Student: The target is DNA-directed RNA polymerase subunit omega from a Chthoniobacterales bacterium: MNPMLLEKARETVGNDKILVNLVSRRVRQLNATSRPLVEVEPGMGFIDIALKEIGEGKLSARGRAADSAAAA

The starting nanobody, numbered sequentially, is: QVQLQESGGGLVQPGGSLRLSCAASGSISSSNSMGWYRQTPGNQRELVATISRRGSTFYADSLKGRFTISRENAENTVYLQMNSLKPEDTAIYYCKYEEFSEEPGVIDYWGQGTQVTVSS

Here is the predicted structure of the unmutated complex.
């Protein structure tokens, strides 16, 4: 597990319990066939990929209109 | 429930500058990130920059050095300072508010978009 990726992801989320749940969910997706949303370097496992995705803001690329302001 | 209001777009000459603003209101979580995406006709939205509530930033590689994201937590407002604008920066810029939770994990809210046009 890469400590720099972990620190970036921790700073992004700001709550370690939430972070653990996000990483666990994303690792299951990656293990099941989901493609990485970031550039994967040699030696990266699924945990490191998930941490990088979180730190780069890539996990929630799917859009949703602002709630109740669905005027557009 | 989160609502987003973008402003600051417009028409500018190449080499010029603009500052975009996006204010979030409603049920603001303690664990969130805000950012900017942009989209041109016929293409998917692309990430421009993000900033977490704690100030952690990320920038798309193609924009490094020209754009700066900042955030005012007291007002739940994110800013994008865009300098040295080029015609290829012409796009609709969308604010995103991203909330992190144990369930359902990640929830995104999007603004309506503001047009930025870089043309002589």
């Amino acid at each position: 597990m890469n400590p720099m990726l972990l620190e970036k992801a921790r700073e992004t989320v700001g709550n370690d319990k939430i972070l653990v749940n996000l990483v666990s969910r994303r690792v299951r997706q990656l293990n099941a066939t989901s493609r990485p949303l970031v550039e994967v370097e040699p030696g990266m496992g699924f945990i490191d990929i998930a941490l990088k995705e979180i730190g780069e803001g890539k996990l929630s690329a799917r859009g949703r209109a602002a709630d109740s302001a669905a005027a557009a | 429930q989160v609502q987003l209001q973008e402003s600051g777009g417009g028409l500018v000459q190449p080499g010029g500058s603009l500052r975009l603003s996006c204010a979030a209101s409603g049920s603001i979580s303690s664990s969130n990130s805000m950012g900017w995406y942009r989209q041109t006709p016929g293409n998917q939205r692309e990430l421009v920059a993000t900033i977490s509530r704690r100030g952690s930033t990320f920038y798309a590689d193609s924009l490094k050095g020209r754009f700066t994201i900042s955030r005012e937590n007291a007002e739940n407002t994110v800013y994008l300072q865009m300098n040295s604008l080029k015609p290829e920066d012409t796009a609709i810029y969308y604010c995103k508010y991203e909330e992190f939770s144990e369930e359902p994990g990640v929830i995104d809210y999007w603004g309506q978009g503001t047009q930025v046009t870089v043309s002589s």

Tutor: All the structures and outcomes here are computed predictions, untested by experiment.

Student: In the binder, S33 has no steady contact, while E98 packs against and hydrogen-bonds to target S60. Tell me if S33L/E98Q compromises binding.

Tutor: It doesn't; predicted binding strengthens greatly, and this variant becomes the reference, the design we build on and compare against. The pose shifts, L33 packs against target T12, and Q98 hydrogen-bonds to the backbone of target L59. Binder D108 also trades packing against target S60 for a bond to the A61 backbone. Added nonpolar contact and backbone bonding probably help, though neither substitution can be credited alone.

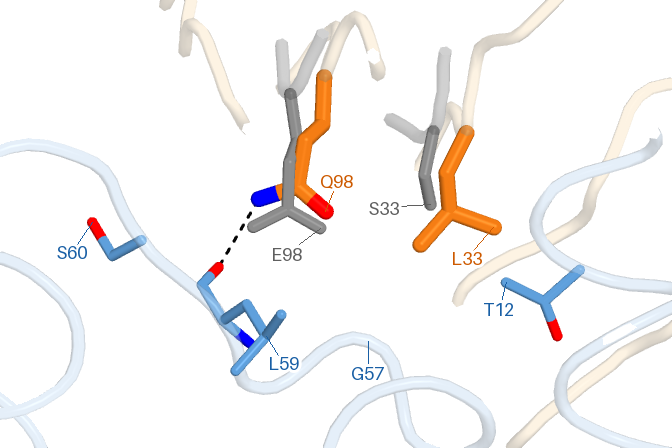
S33L/E98Q beside target T12, G57, L59 and S60, with old side chains gray, new ones orange and target residues blue. These views use one predicted model apiece and draw its polar contacts as dashes; a bond that most other predictions lack is treated as absent in the text.

Student: Binder T57 and P104 make backbone hydrogen bonds to target K8 and R25, respectively. What verdict would you give T57I/P104E?

Tutor: Favourable; predicted binding goes up, and both substitutions carry forward. I57 keeps the backbone bond, while E104 forms a salt bridge with target R64, which may explain the gain.

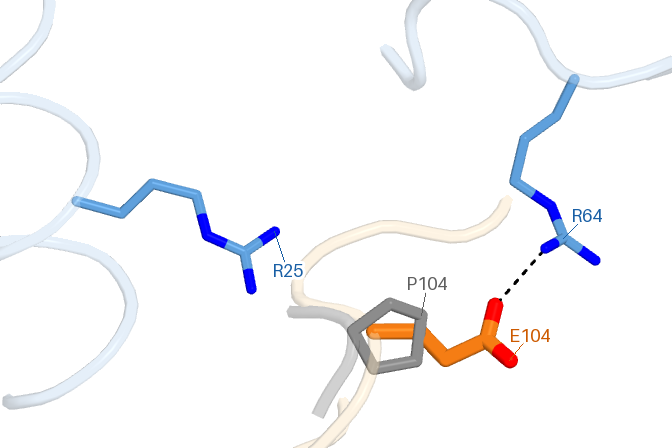
P104E with target R25 and R64.

Student: Binder I57 bonds to target K8, and F58 rests against target E56. Does I57Q/F58Q help or hurt?

Tutor: It hurts predicted binding. Both glutamines keep those contacts, but binder L47 loses its packing against target K58. A flexible polar side chain may support this patch less well than an aromatic ring.

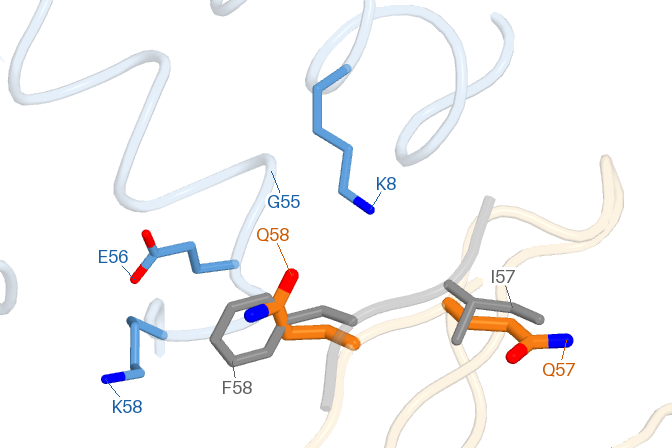
I57Q/F58Q with target K8, G55, E56 and K58.

Student: Binder I57 has that backbone bond, and S101 grazes target I18. Would the I57T/S101N variant bind less well than the reference?

Tutor: No, it is expected to bind about as well, so the reference stays. The contacts are unchanged, which makes sense at position 57, since a backbone bond needs no particular side chain.

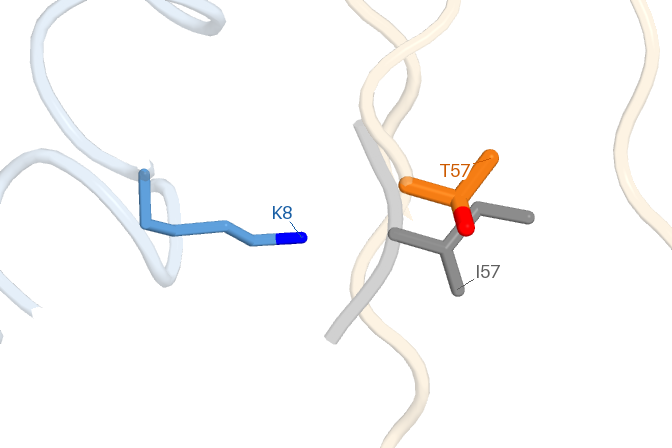
I57T with target K8.

Student: Binder R54 packs against target E11 and G14, forming a salt bridge with the first and bonding to the backbone of the second. D108 touches target A61 and bonds to its backbone. Can you tell me whether R54A/D108V damages the interface?

Tutor: Yes, predicted binding suffers greatly. A54 only brushes target E11, and V108 rests against target S60. The lost polar interactions probably outweigh a new bond from binder K96 to the backbone of target G57.

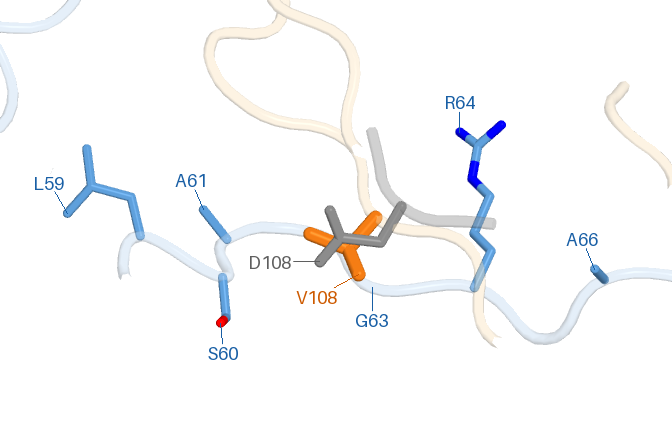
D108V with target L59, S60, A61 and R64.

Student: Binder K96 lightly touches target G57 and L59, and Y109 skims target A66. Tell me if K96M/Y109M compromises binding.

Tutor: Yes, modelled binding is severely compromised. M96 grazes target G57, and M109 has no steady contact. Such small contact changes don't explain the loss; the original residues may support the binder's CDR3 loop.

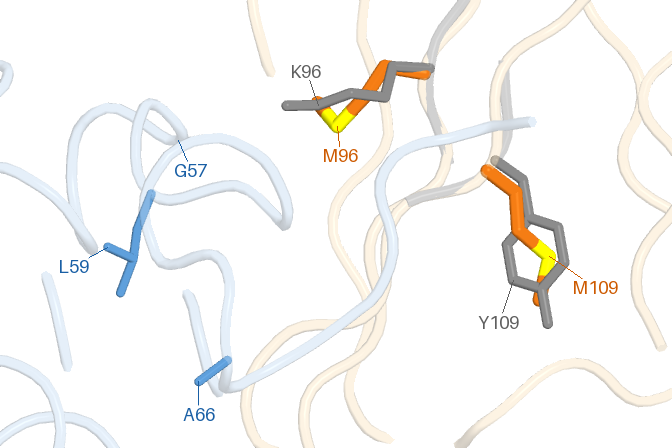
K96M/Y109M with target G57, L59 and A66.

Student: Binder S101 and E103 only just reach target I18 and R25, respectively. What is your verdict on S101V/E103D?

Tutor: Neutral; predicted binding is flat, and the reference stands. V101 still grazes target I18, and D103 makes a backbone hydrogen bond to target R25. Both side chains seem peripheral enough to tolerate change.

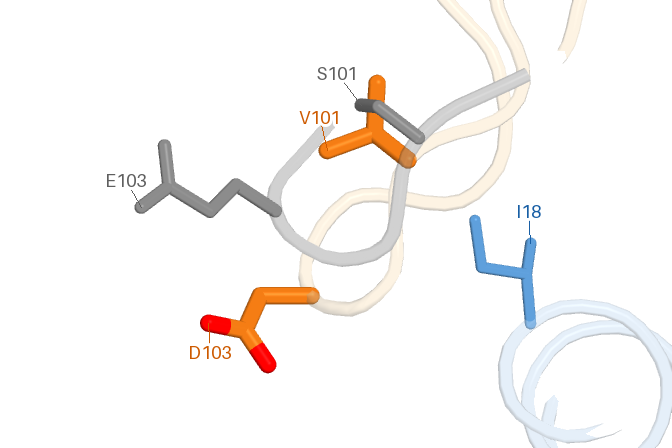
S101V/E103D with target I18.

Student: Binder S52 bonds to the backbone of target E11 and sits against T12. Binder E102 lies against target K17 and I18, pairing with the lysine's charge. Does S52T/E102V help or hurt?

Tutor: It hurts badly in the prediction, which yields no reliable pose to read contacts from. Threonine's extra methyl might crowd a tight site, and valine cannot form a salt bridge.

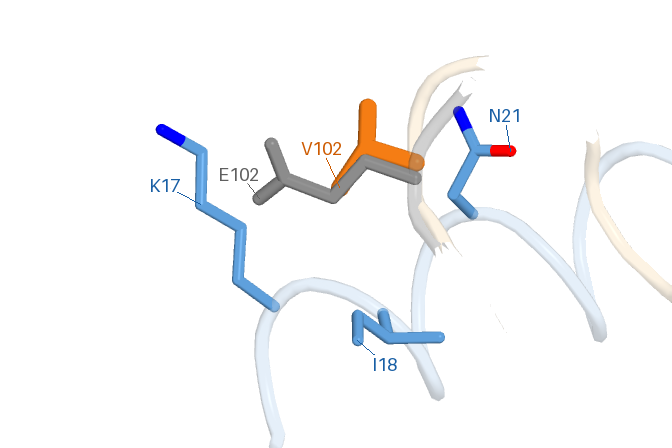
E102V with target K17, I18 and N21.

Student: Binder N32 brushes target T12, and F58 packs against target E56. Would the N32D/F58Y variant bind less well than the reference?

Tutor: No, it is predicted to bind better and becomes the reference. D32 still hardly touches the target, while Y58 packs against both target E56 and K58. Tyrosine keeps the ring and adds a polar tip, which plausibly suits these charged neighbours, though D32 may contribute.

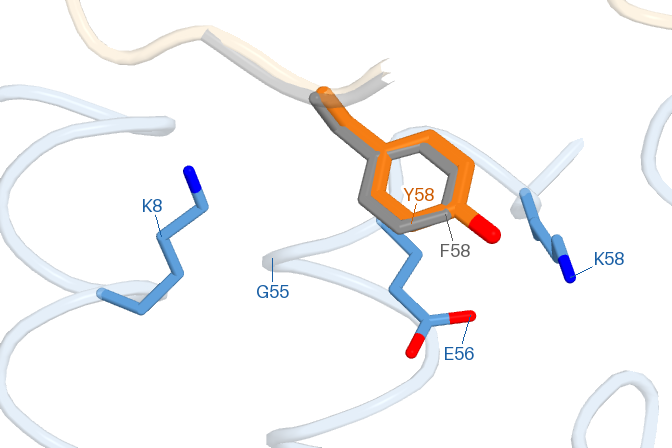
F58Y with target K8, G55, E56 and K58.

Student: Binder T50 skims target E56 and G57, while R54 holds target E11 and G14. Can you tell me whether T50N/R54H damages the interface?

Tutor: No, predicted binding holds, and the reference is unchanged. H54 keeps only the packing against target G14, and binder L33 leaves target T12. New hydrogen bonds may compensate: binder N50 to the backbone of target E56, binder S56 to target T12, and binder Y58 to target K58.

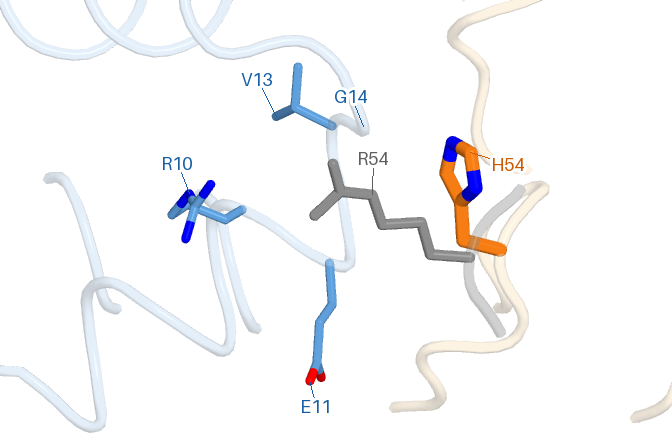
R54H with target R10, E11, V13 and G14.

Student: Binder R54 pairs with target E11, and D108 bonds to the backbone of target A61. Tell me if R54E/D108G compromises binding.

Tutor: Yes, computed binding drops sharply. E54 scarcely reaches target E11 and G14, and G108 has no lasting contact. Like charges probably repel where the salt bridge was, and glycine has no side chain to bond with.

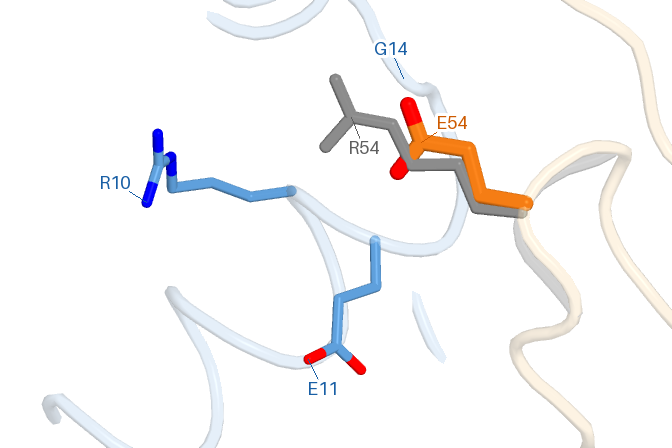
R54E with target R10, E11 and G14.

Student: In this reference, binder E104 only grazes target R25, while R54 grips target E11 and G14. What verdict would you give R54N/E104Q?

Tutor: Strongly unfavourable; predicted binding goes far down. The pose shifts, N54 merely brushes those two residues, and Q104 stays marginal. Asparagine likely lacks arginine's useful reach and charge, though neutralising position 104 could also matter.

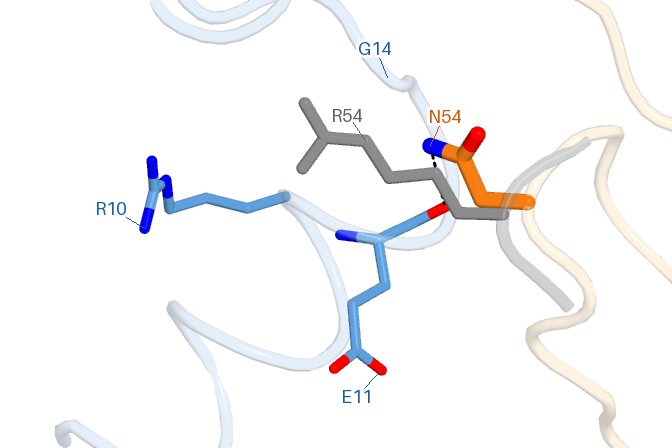
R54N with target R10, E11 and G14.

Student: Binder V106 packs against target L59 and S60, and R54 has its salt bridge and backbone bond. Does R54F/V106F help or hurt?

Tutor: It hurts modelled binding. F54 lies against target V13 and G14, and F106 adds target L22. Binder Y37 and S56 gain hydrogen bonds, while L33 loses target T12. The gains apparently fall short of replacing arginine's polar interactions.

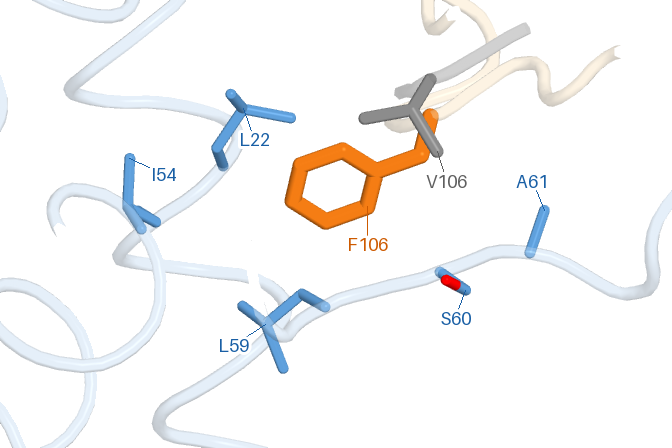
V106F with target L22, I54, L59, S60 and A61.

Student: Binder S56 hydrogen-bonds to target K8 and touches E11, while binder E102 rests against target K17 and I18. Would the S56K/E102H variant bind less well than the reference?

Tutor: Yes, far less well, by prediction. K56 packs against target K8 and E11, forming a salt bridge with the latter, but binder I57 loses its bond to K8. H102 moves to target N21, with packing and a backbone bond. The displaced contacts may be worth more than the new ones.

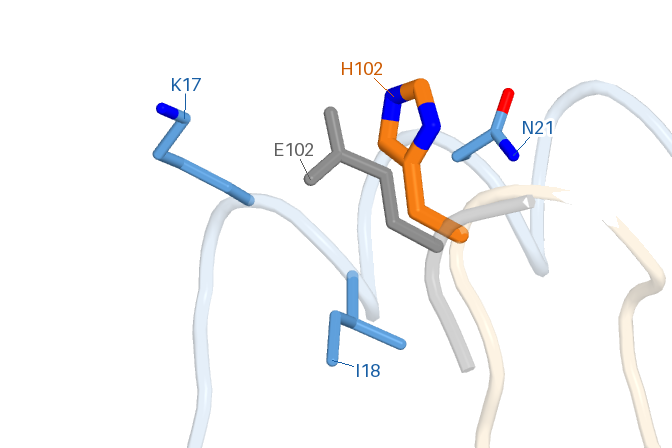
E102H with target K17, I18 and N21.

Student: Binder Y58 covers target E56 and K58, and D108 bonds to target A61. Can you tell me whether Y58G/D108A damages the interface?

Tutor: Yes, binding is expected to suffer heavily. G58 only skims target K8, A108 has no steady partner, and binder R54 and Q98 lose their bonds to the target's backbone. Trimming these side chains seems to loosen the wider interface.

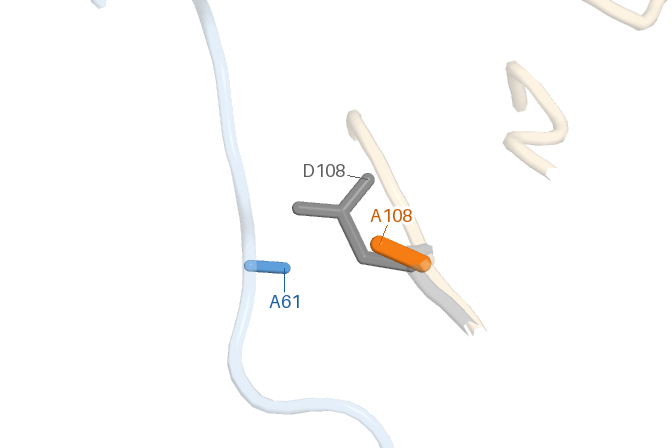
D108A with target A61, the old binder laid onto the new pose.

Student: Binder S31 and D108 bond to the backbones of target V13 and A61, respectively. Tell me if S31D/D108N compromises binding.

Tutor: Yes, predicted binding is much weaker. D31 just brushes target V13 and G14. N108 bonds to the backbone of target L59 instead, and binder K96 to that of target G57. Hydrogen-bond roles may matter: aspartate lacks serine's donor, while asparagine swaps an acceptor for a donor.

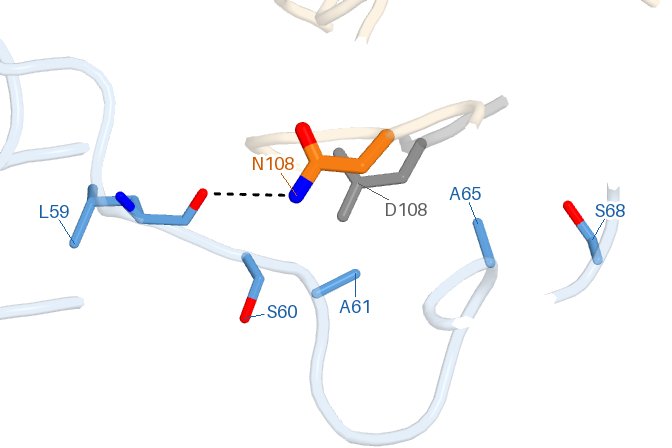
D108N with target L59, S60 and A61.

Student: Binder S52 sits against target T12 and bonds to the E11 backbone, while binder G105 grazes target L22 and R25. What is your verdict on S52Y/G105F?

Tutor: Very unfavourable; computed binding falls steeply. Y52 touches target T12 and G57 and bonds to the backbone of target I54. F105 spreads over target L22, R25, R26, Q29 and L59. But the pose shifts, and binder S31, L33 and R54 lose contacts, suggesting that the added bulk displaces the binder.

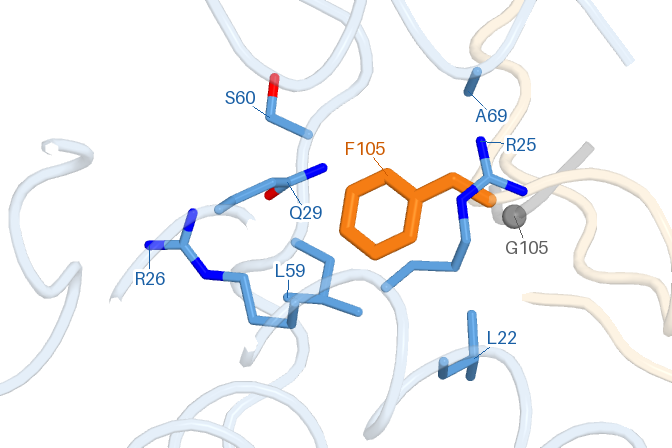
G105F with target L22, R25, R26, Q29 and L59.

Student: Starting from those same serine and glycine contacts, does S52R/G105W help or hurt?

Tutor: It hurts predicted binding greatly, and no trustworthy pose emerges. Crowding is again plausible, at either position or both.

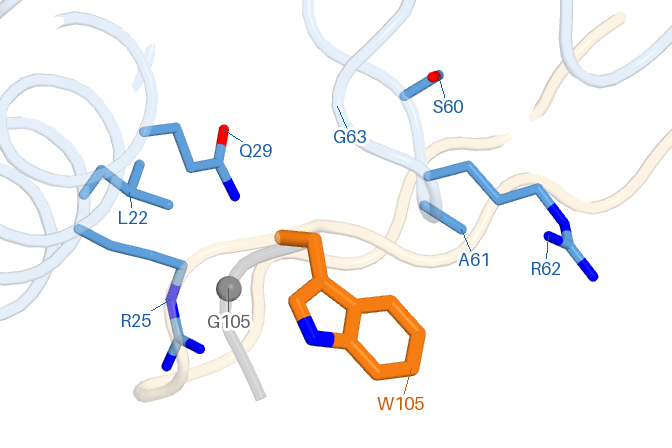
G105W with target L22, R25, Q29 and S60, the variant laid onto the earlier design's pose.

Student: Which design comes out best overall?

Tutor: The one carrying N32D/S33L/T57I/F58Y/E98Q/P104E, which has a confidently modelled interface and is predicted to bind far better than the start: QVQLQESGGGLVQPGGSLRLSCAASGSISSSDLMGWYRQTPGNQRELVATISRRGSIYYADSLKGRFTISRENAENTVYLQMNSLKPEDTAIYYCKYQEFSEEEGVIDYWGQGTQVTVSS

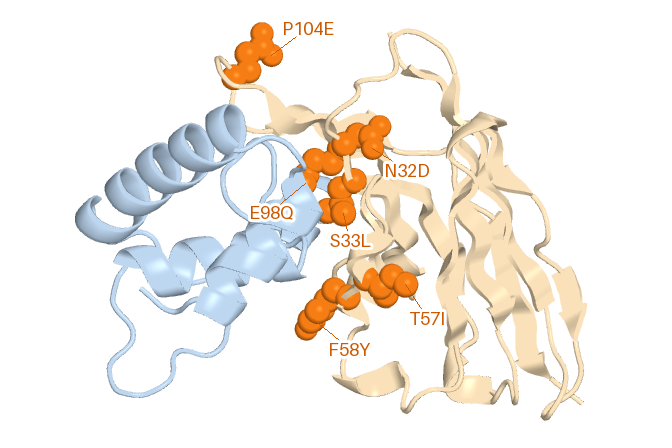
The final complex, with the target pale blue, the binder pale orange and side chains that differ from the start as orange spheres.

Student: What does this target want from a binder?

Tutor: The predictions favour polar side chains that bond to its exposed backbone. Binder S31, S52 and R54 engage the target's E11 to G14 stretch, with arginine adding a salt bridge, while binder Q98 and D108 hold target L59 and A61. They also favour nonpolar packing, from binder L33 and F100 around target T12 and from binder V106 against target L59, plus an aromatic ring at binder position 58 beside target E56 and K58.

They disfavour bulk at binder positions 52 and 105, replacing D108 or E102, and changing K96 and Y109 together. Losing R54 is tolerated only as histidine alongside T50N. Because the substitutions come in pairs, these single-position preferences remain inferences, but extra contacts are a poor trade when they dislodge the existing backbone bonds.